Side-chain swaps in a minibinder against a macaque NLRP12-like protein

The target was NACHT, LRR and PYD domains-containing protein 12-like isoform X4, from Macaca.

Target sequence: MTILEKGIKPNFQLVVTLLYIYFITEASRNFRSFQLCSLPVSQLHLLCQALRNPYCKIKDLRFFRRLISSSCGALAAVLSSNQWLTELEFSETKLEASALKLLCEGLKDTNCKLQKLKLCASLLPEGSEAVCRYLSCVLICNPDLTELDPSENPLGDIGVKYLCVGLRHSNCKVEKLDLL

Starting minibinder: NPSTFVVDMSEFDDVDMDNLTPDEEIDVANRHKDTMARQMSKVMSEESVQRFRKFADKLISALEEVHEEERARQ

Modelled complex:
Amino acid sequence: MTILEKGIKPNFQLVVTLLYIYFITEASRNFRSFQLCSLPVSQLHLLCQALRNPYCKIKDLRFFRRLISSSCGALAAVLSSNQWLTELEFSETKLEASALKLLCEGLKDTNCKLQKLKLCASLLPEGSEAVCRYLSCVLICNPDLTELDPSENPLGDIGVKYLCVGLRHSNCKVEKLDLL
Amino acid sequence: NPSTFVVDMSEFDDVDMDNLTPDEEIDVANRHKDTMARQMSKVMSEESVQRFRKFADKLISALEEVHEEERARQ
Repeated sequence: MTILEKGIKPNFQLVVTLLYIYFITEASRNFRSFQLCSLPVSQLHLLCQALRNPYCKIKDLRFFRRLISSSCGALAAVLSSNQWLTELEFSETKLEASALKLLCEGLKDTNCKLQKLKLCASLLPEGSEAVCRYLSCVLICNPDLTELDPSENPLGDIGVKYLCVGLRHSNCKVEKLDLL
Repeated sequence: NPSTFVVDMSEFDDVDMDNLTPDEEIDVANRHKDTMARQMSKVMSEESVQRFRKFADKLISALEEVHEEERARQ
């Protein structure tokens, strides 16, 4: 709309970008909870831009089934700056440990206000122990986090031990935990 | 949850968005419009859906014009 009125000639990428911005912005007027299925990497970056729109007051964001490992840095940056987002869920997404490491850096940021993190069936078996170490550090560093759901993941006995270290720490405020 | 807005773009999983011909770009843009409009129509007014369609049609028409200008230069 505004870009075309200013005489800017669009390319394909801009057209798709503006469609997603309009689509998410319009939905955000009536909804505070979003479930995203199969967003490509470029579109996740556009979503992160839309989350900065002052009319976009999404509180709950859920990713279903799409692997988004290469964009978790952009999402981590949102976590360190966005004041509205309180719940983040990944379900059946098969995230790499390196992506979860980046996300956890955002979750440890003192500006992060996320209260609920759900990773149901979302971790690859490879690196799940390392992810549990990252999550344990988040539990120690982020007092706003009150709910953690790592259910249906291959954490193993060692992974659970790492989580328990974080859970027992005096800074940890988690009061709801799902391990099934 | 009935208060959750679902965005399902799985239709585009096999589309290489960085390697499309000009005609394919128009087709994929229209498919995004139609898919998004369908998802909006489940939970929004017909007026809201039509405003989105008009917005999308303006963008896609502008892209078609750019493609036509580039074709004429080549």

All structures and effects on binding were computed, and none was measured experimentally.

The first variant combined V6T, V28I and L63V. In the binder, Val6 on the strand grazed target Gln35, Val28 in the first helix met target Phe12, and Leu63 in the second helix lay against target Asn11, Phe12 and Val15. The swaps were predicted to improve binding and entered the parent sequence. Thr6 settled against Gln35, Ile28 kept Phe12, and Val63 retained only Val15. The larger isoleucine may have covered the aromatic ring better, although no swap was isolated.

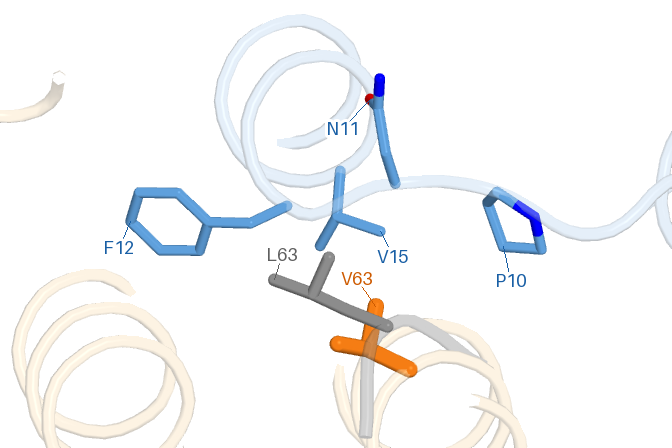
L63V beside target Pro10, Asn11, Phe12 and Val15, with the old side chain gray, the new one orange and target residues blue. Here and below, any dashes link polar atoms that lie close in one sampled model; a bond that most other predictions lack is treated as absent in the text.

Next came E25A, A29L and L59V. Binder Glu25 and Ala29 both touched target Phe12, while Leu59 met target Leu4, Val15 and Leu18. Predicted binding was essentially unchanged, and the parent sequence stayed. Ala25 and Leu29 kept Phe12, with Leu29 also reaching target Val15 and Val16, but Val59 lost Leu18. Hydrophobic gains and losses may have cancelled.

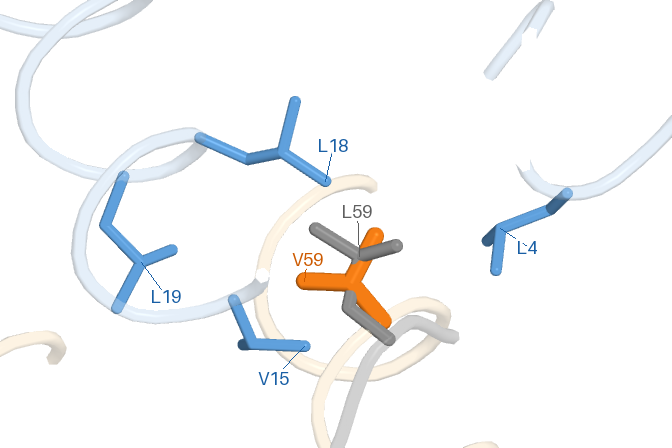
L59V with target Leu4, Val15, Leu18 and Leu19.

M44E and R51Y replaced a binder loop methionine resting against target Glu26 and Phe31 and a helical arginine that skimmed target Tyr22. This pair was predicted to impair binding and was dropped. Tyr51 leaned against Tyr22, while Glu44 traded the methionine's contacts for a hydrogen bond to target Asn30. A carboxylate probably suited the acidic and aromatic neighbors poorly.

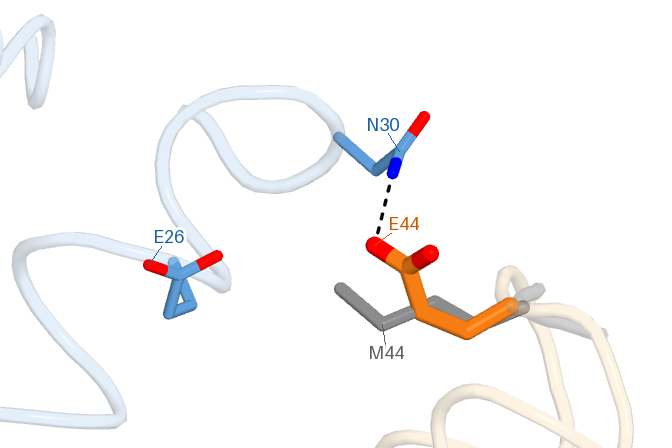
M44E near target Glu26 and Asn30, with the old binder superposed on the new pose.

Another variant carried T4D, F5Y and E25Q. Binder Thr4 hydrogen-bonded to target Ser33, and Glu25 touched target Phe12. Binder Phe5 sat among target Phe23, Ala27, Phe31 and Phe34, its backbone paired with Ser33 and Gln35. The swaps were predicted to impair binding and were discarded. Gln25 kept its contact, but Asp4 lost Ser33, and Tyr5 retained only Phe31, pairing instead with target Arg32. The strand had apparently slipped along its partner, perhaps because the nonpolar pocket could not accommodate a hydroxyl.

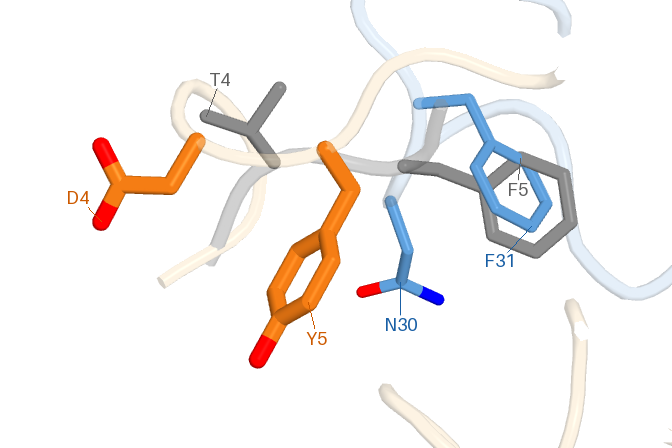
F5Y and T4D near target Asn30 and Phe31, with the old binder superposed on the new pose.

F5T changed the same pocket residue, alongside L20I in a binder loop touching target Phe12. Binding was predicted to be impaired, so neither was kept. Ile20 preserved its contact, whereas Thr5 held only target Phe31 and its backbone shifted to target Arg32. A small polar residue was probably unable to anchor the strand.

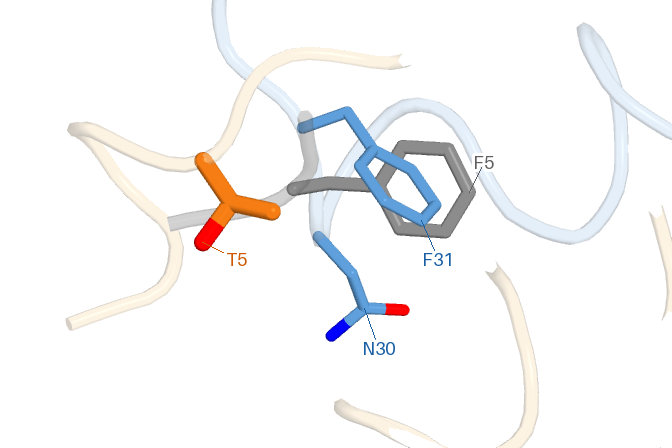
F5T near target Asn30 and Phe31, with the old binder superposed on the new pose.

E25Q was then paired with M36F, both in the binder's first helix. Glu25 bordered target Phe12, and Met36 lay across target Leu19, Tyr20 and Phe23. This combination was predicted to improve binding and became the parent sequence. Both residues kept their partners, and binder His32 gained a hydrogen bond to target Gln43. A rigid ring plausibly filled the aromatic patch better than methionine, though removing the charge beside Phe12 may also have contributed.

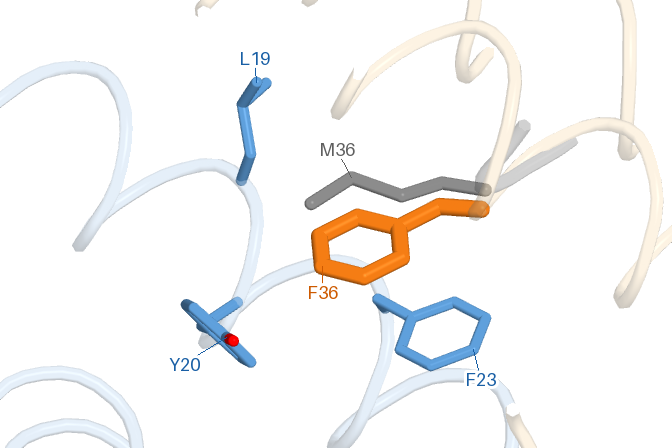
M36F with target Leu19, Tyr20 and Phe23.

Q25M, F36S and A56D altered both new residues, at target Phe12 and the aromatic patch, plus a second-helix alanine just within reach of target Leu19. They were predicted to impair binding severely and were rejected. No reliable complex emerged, so the new contacts were unknown. Removing the ring and placing a charge near Leu19 could each have disrupted hydrophobic packing.

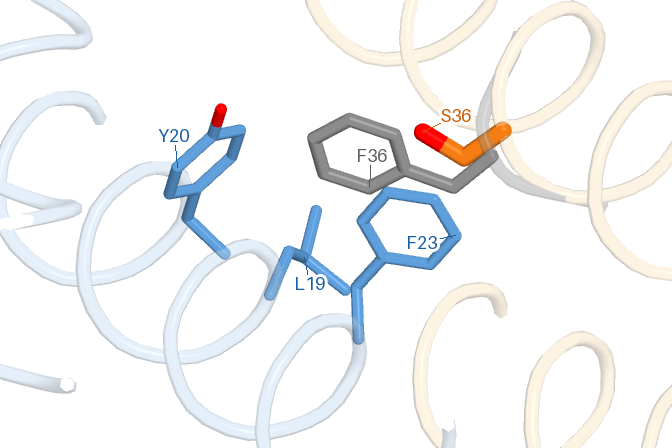
F36S with target Leu19, Tyr20 and Phe23.

F36T also changed the ring over the aromatic patch, accompanied by V43M and R51M, where the binder met target Phe31 and brushed target Tyr22, respectively. A large impairment of binding was predicted, and the parent sequence stood. The methionines made the same contacts as their predecessors, but Thr36 lost target Leu19 and Tyr20, keeping only Phe23. Its short side chain was the likeliest cause.

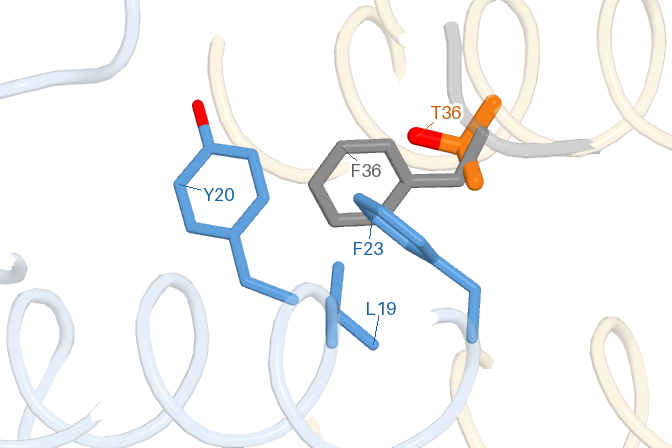
F36T with target Leu19, Tyr20 and Phe23.

F5L and M9E came next. Binder Phe5 occupied its pocket, while Met9, just beyond the strand, touched target Leu39 and bonded through its backbone to target Cys37. The pair was predicted to impair binding greatly and was set aside. Leu5 preserved the strand pairing but lost target Ala27, and Glu9 kept its contacts and added a hydrogen bond to target Tyr20. These modest differences hardly explained the result, although burying a charge beside Leu39 may have been costly.

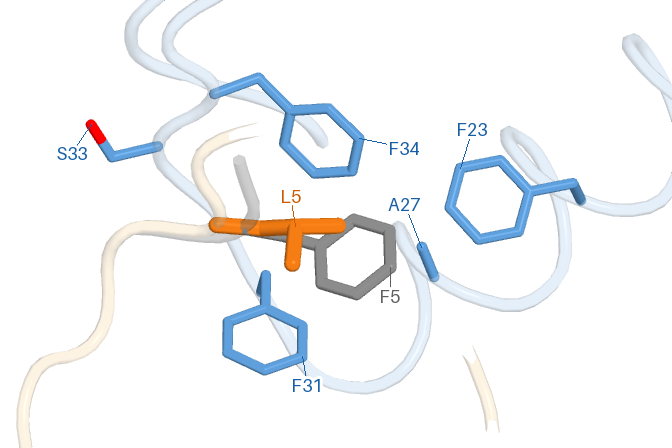
F5L with target Phe23, Ala27, Phe31, Ser33 and Phe34.

T4D returned with I28V, changing the binder threonine bonded to target Ser33 and the isoleucine against target Phe12. Binding was predicted to be strongly impaired, and both were abandoned. The binder shifted, neither new residue held a consistent contact, and binder Leu20 also left Phe12. Small losses at separate sites may together have loosened the pose.

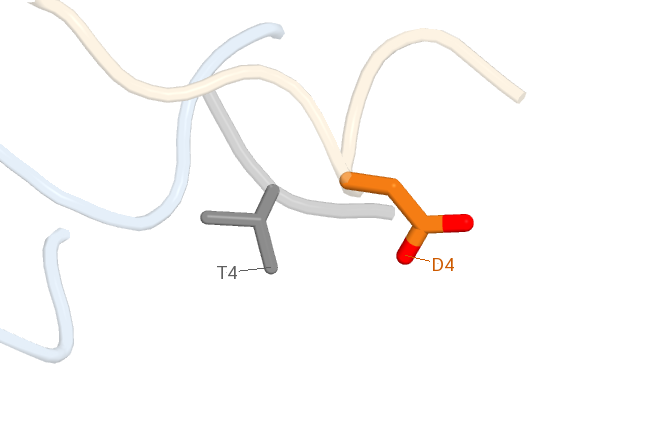
T4D, with the old binder superposed on the new pose and no target residue close enough to draw.

A further variant comprised T6V, D13V and D27E. Binder Thr6 rested against target Gln35, loop residue Asp13 lightly touched target Pro40 and Arg66, and helical Asp27 had no consistent partner. These swaps were predicted to improve binding and joined the parent sequence. The new valines made only glancing contacts, and Glu27 no lasting one. However, the binder's own Phe12 gained contact with target Pro40 and a backbone hydrogen bond to Arg66, and binder Met9 reached target Leu36. The benefit may therefore have come indirectly, from a better-seated loop.

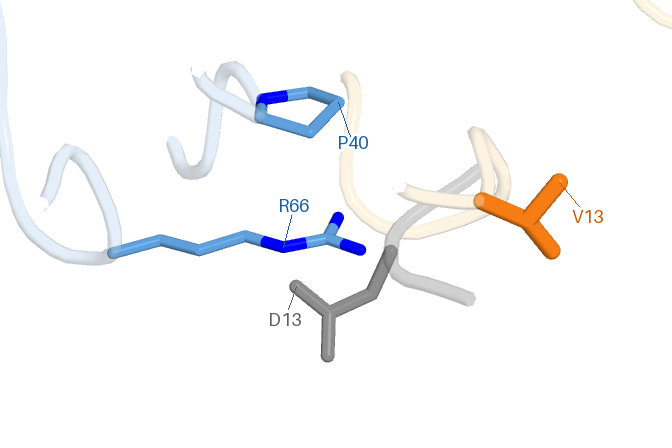
D13V with target Pro40 and Arg66.

F55Y and V66Y both lay in the binder's second helix, where Phe55 met target Met1, Leu18, Leu19 and Tyr22, and Val66 met target Lys9. They left predicted binding about the same and were not adopted. Tyr55 kept Leu19 and Tyr22, while Tyr66 moved to target Pro10. Retaining a ring at position 55 may have preserved enough packing.

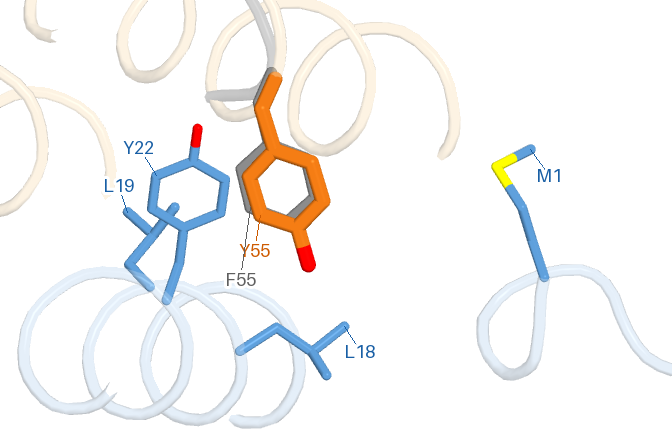
F55Y with target Met1, Leu18, Leu19 and Tyr22.

F36Y, F52Q and L59Y spanned both binder helices. Phe36 covered the aromatic patch, Phe52 touched target Leu19 and Tyr22, and Leu59 met target Leu4, Val15 and Leu18. The prediction was for impaired binding, so the parent sequence remained. Tyr36 kept its partners and hydrogen-bonded to target Gln43, but Gln52 lost Leu19, and Tyr59 exchanged Leu4 for target Ile3. The added polar groups probably matched this greasy face poorly.

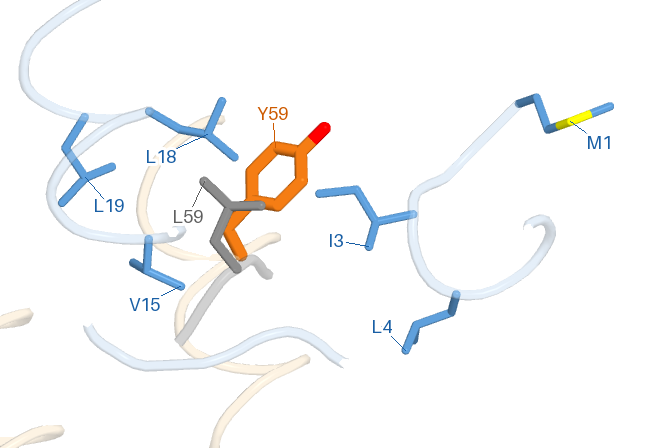
L59Y with target Met1, Ile3, Leu4, Val15, Leu18 and Leu19.

F36V, F55I and L59A shrank binder side chains that together covered target Leu4, Val15, Leu18, Leu19 and the neighboring aromatic residues. This variant was predicted to impair binding sharply and was discarded. Val36 retained only target Phe23, Ile55 only Tyr22, and Ala59 only Val15. All were still nonpolar, suggesting that this surface needed bulk as well as hydrophobicity.

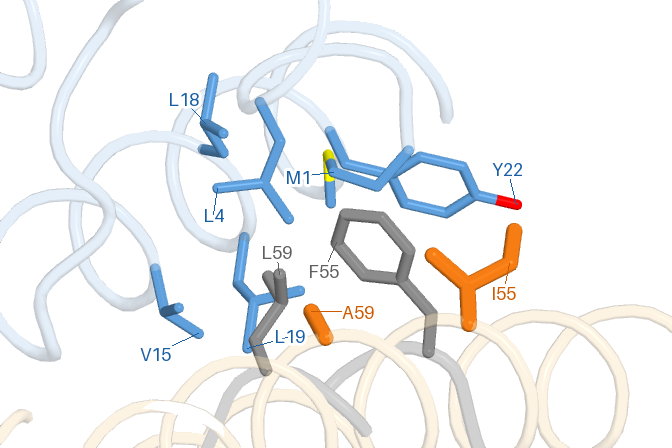
L59A and F55I with target Met1, Leu4, Val15, Leu18, Leu19 and Tyr22.

N1A, D18L and H32M replaced polar binder residues. Terminal Asn1 had no regular partner, loop residue Asp18 hydrogen-bonded to target Gln13, and helical His32 touched target Val16 and Tyr20 while bonding to Gln43. They were predicted to impair binding and were not retained. Ala1 stayed free, Leu18 only skimmed Gln13, and Met32 kept the packing without the bond. The lost hydrogen bonds probably mattered.

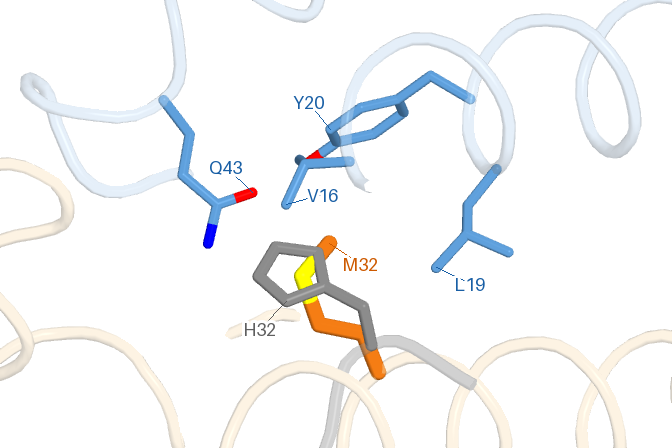
H32M with target Val16, Leu19, Tyr20 and Gln43.

The best design was thus the parent sequence established by T6V, D13V and D27E. It differed from the start by D13V, E25Q, D27E, V28I, M36F and L63V, with position 6 back at valine. It was predicted to bind far better than the starting design, with a confidently modelled interface.

Final minibinder: NPSTFVVDMSEFVDVDMDNLTPDEQIEIANRHKDTFARQMSKVMSEESVQRFRKFADKLISAVEEVHEEERARQ

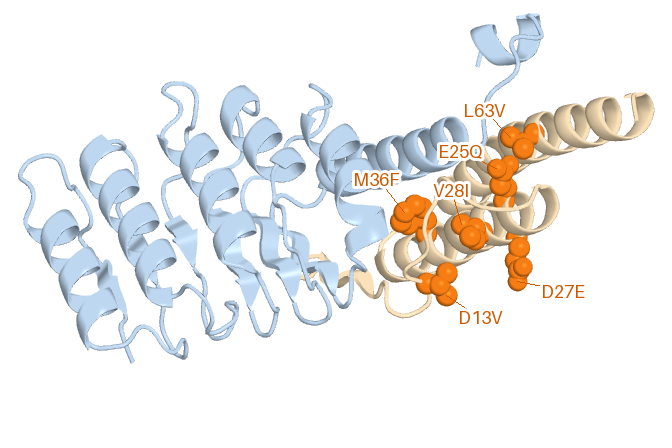
The final complex, with the target pale blue, the binder pale orange and side chains that differ from the start as orange spheres.

Although swaps were always tested in groups, the predictions favored a binder strand paired with target Ser33 to Cys37, with Thr4 bonding to Ser33, Phe5 filling the pocket beside Phe23 and Phe31, and an uncharged Met9 following. Along the target's helical face, they favored phenylalanine at binder position 36, bulky hydrophobic residues at 52, 55 and 59, and isoleucine at 28 against target Phe12. Polar residues suited places with hydrogen-bonding partners, as binder Asp18 had in target Gln13 and binder His32 in target Gln43. The predictions argued against small residues at binder position 36, replacing Phe5, acidic residues at 4, 9, 44 or 56, and shrinking several hydrophobic side chains at once.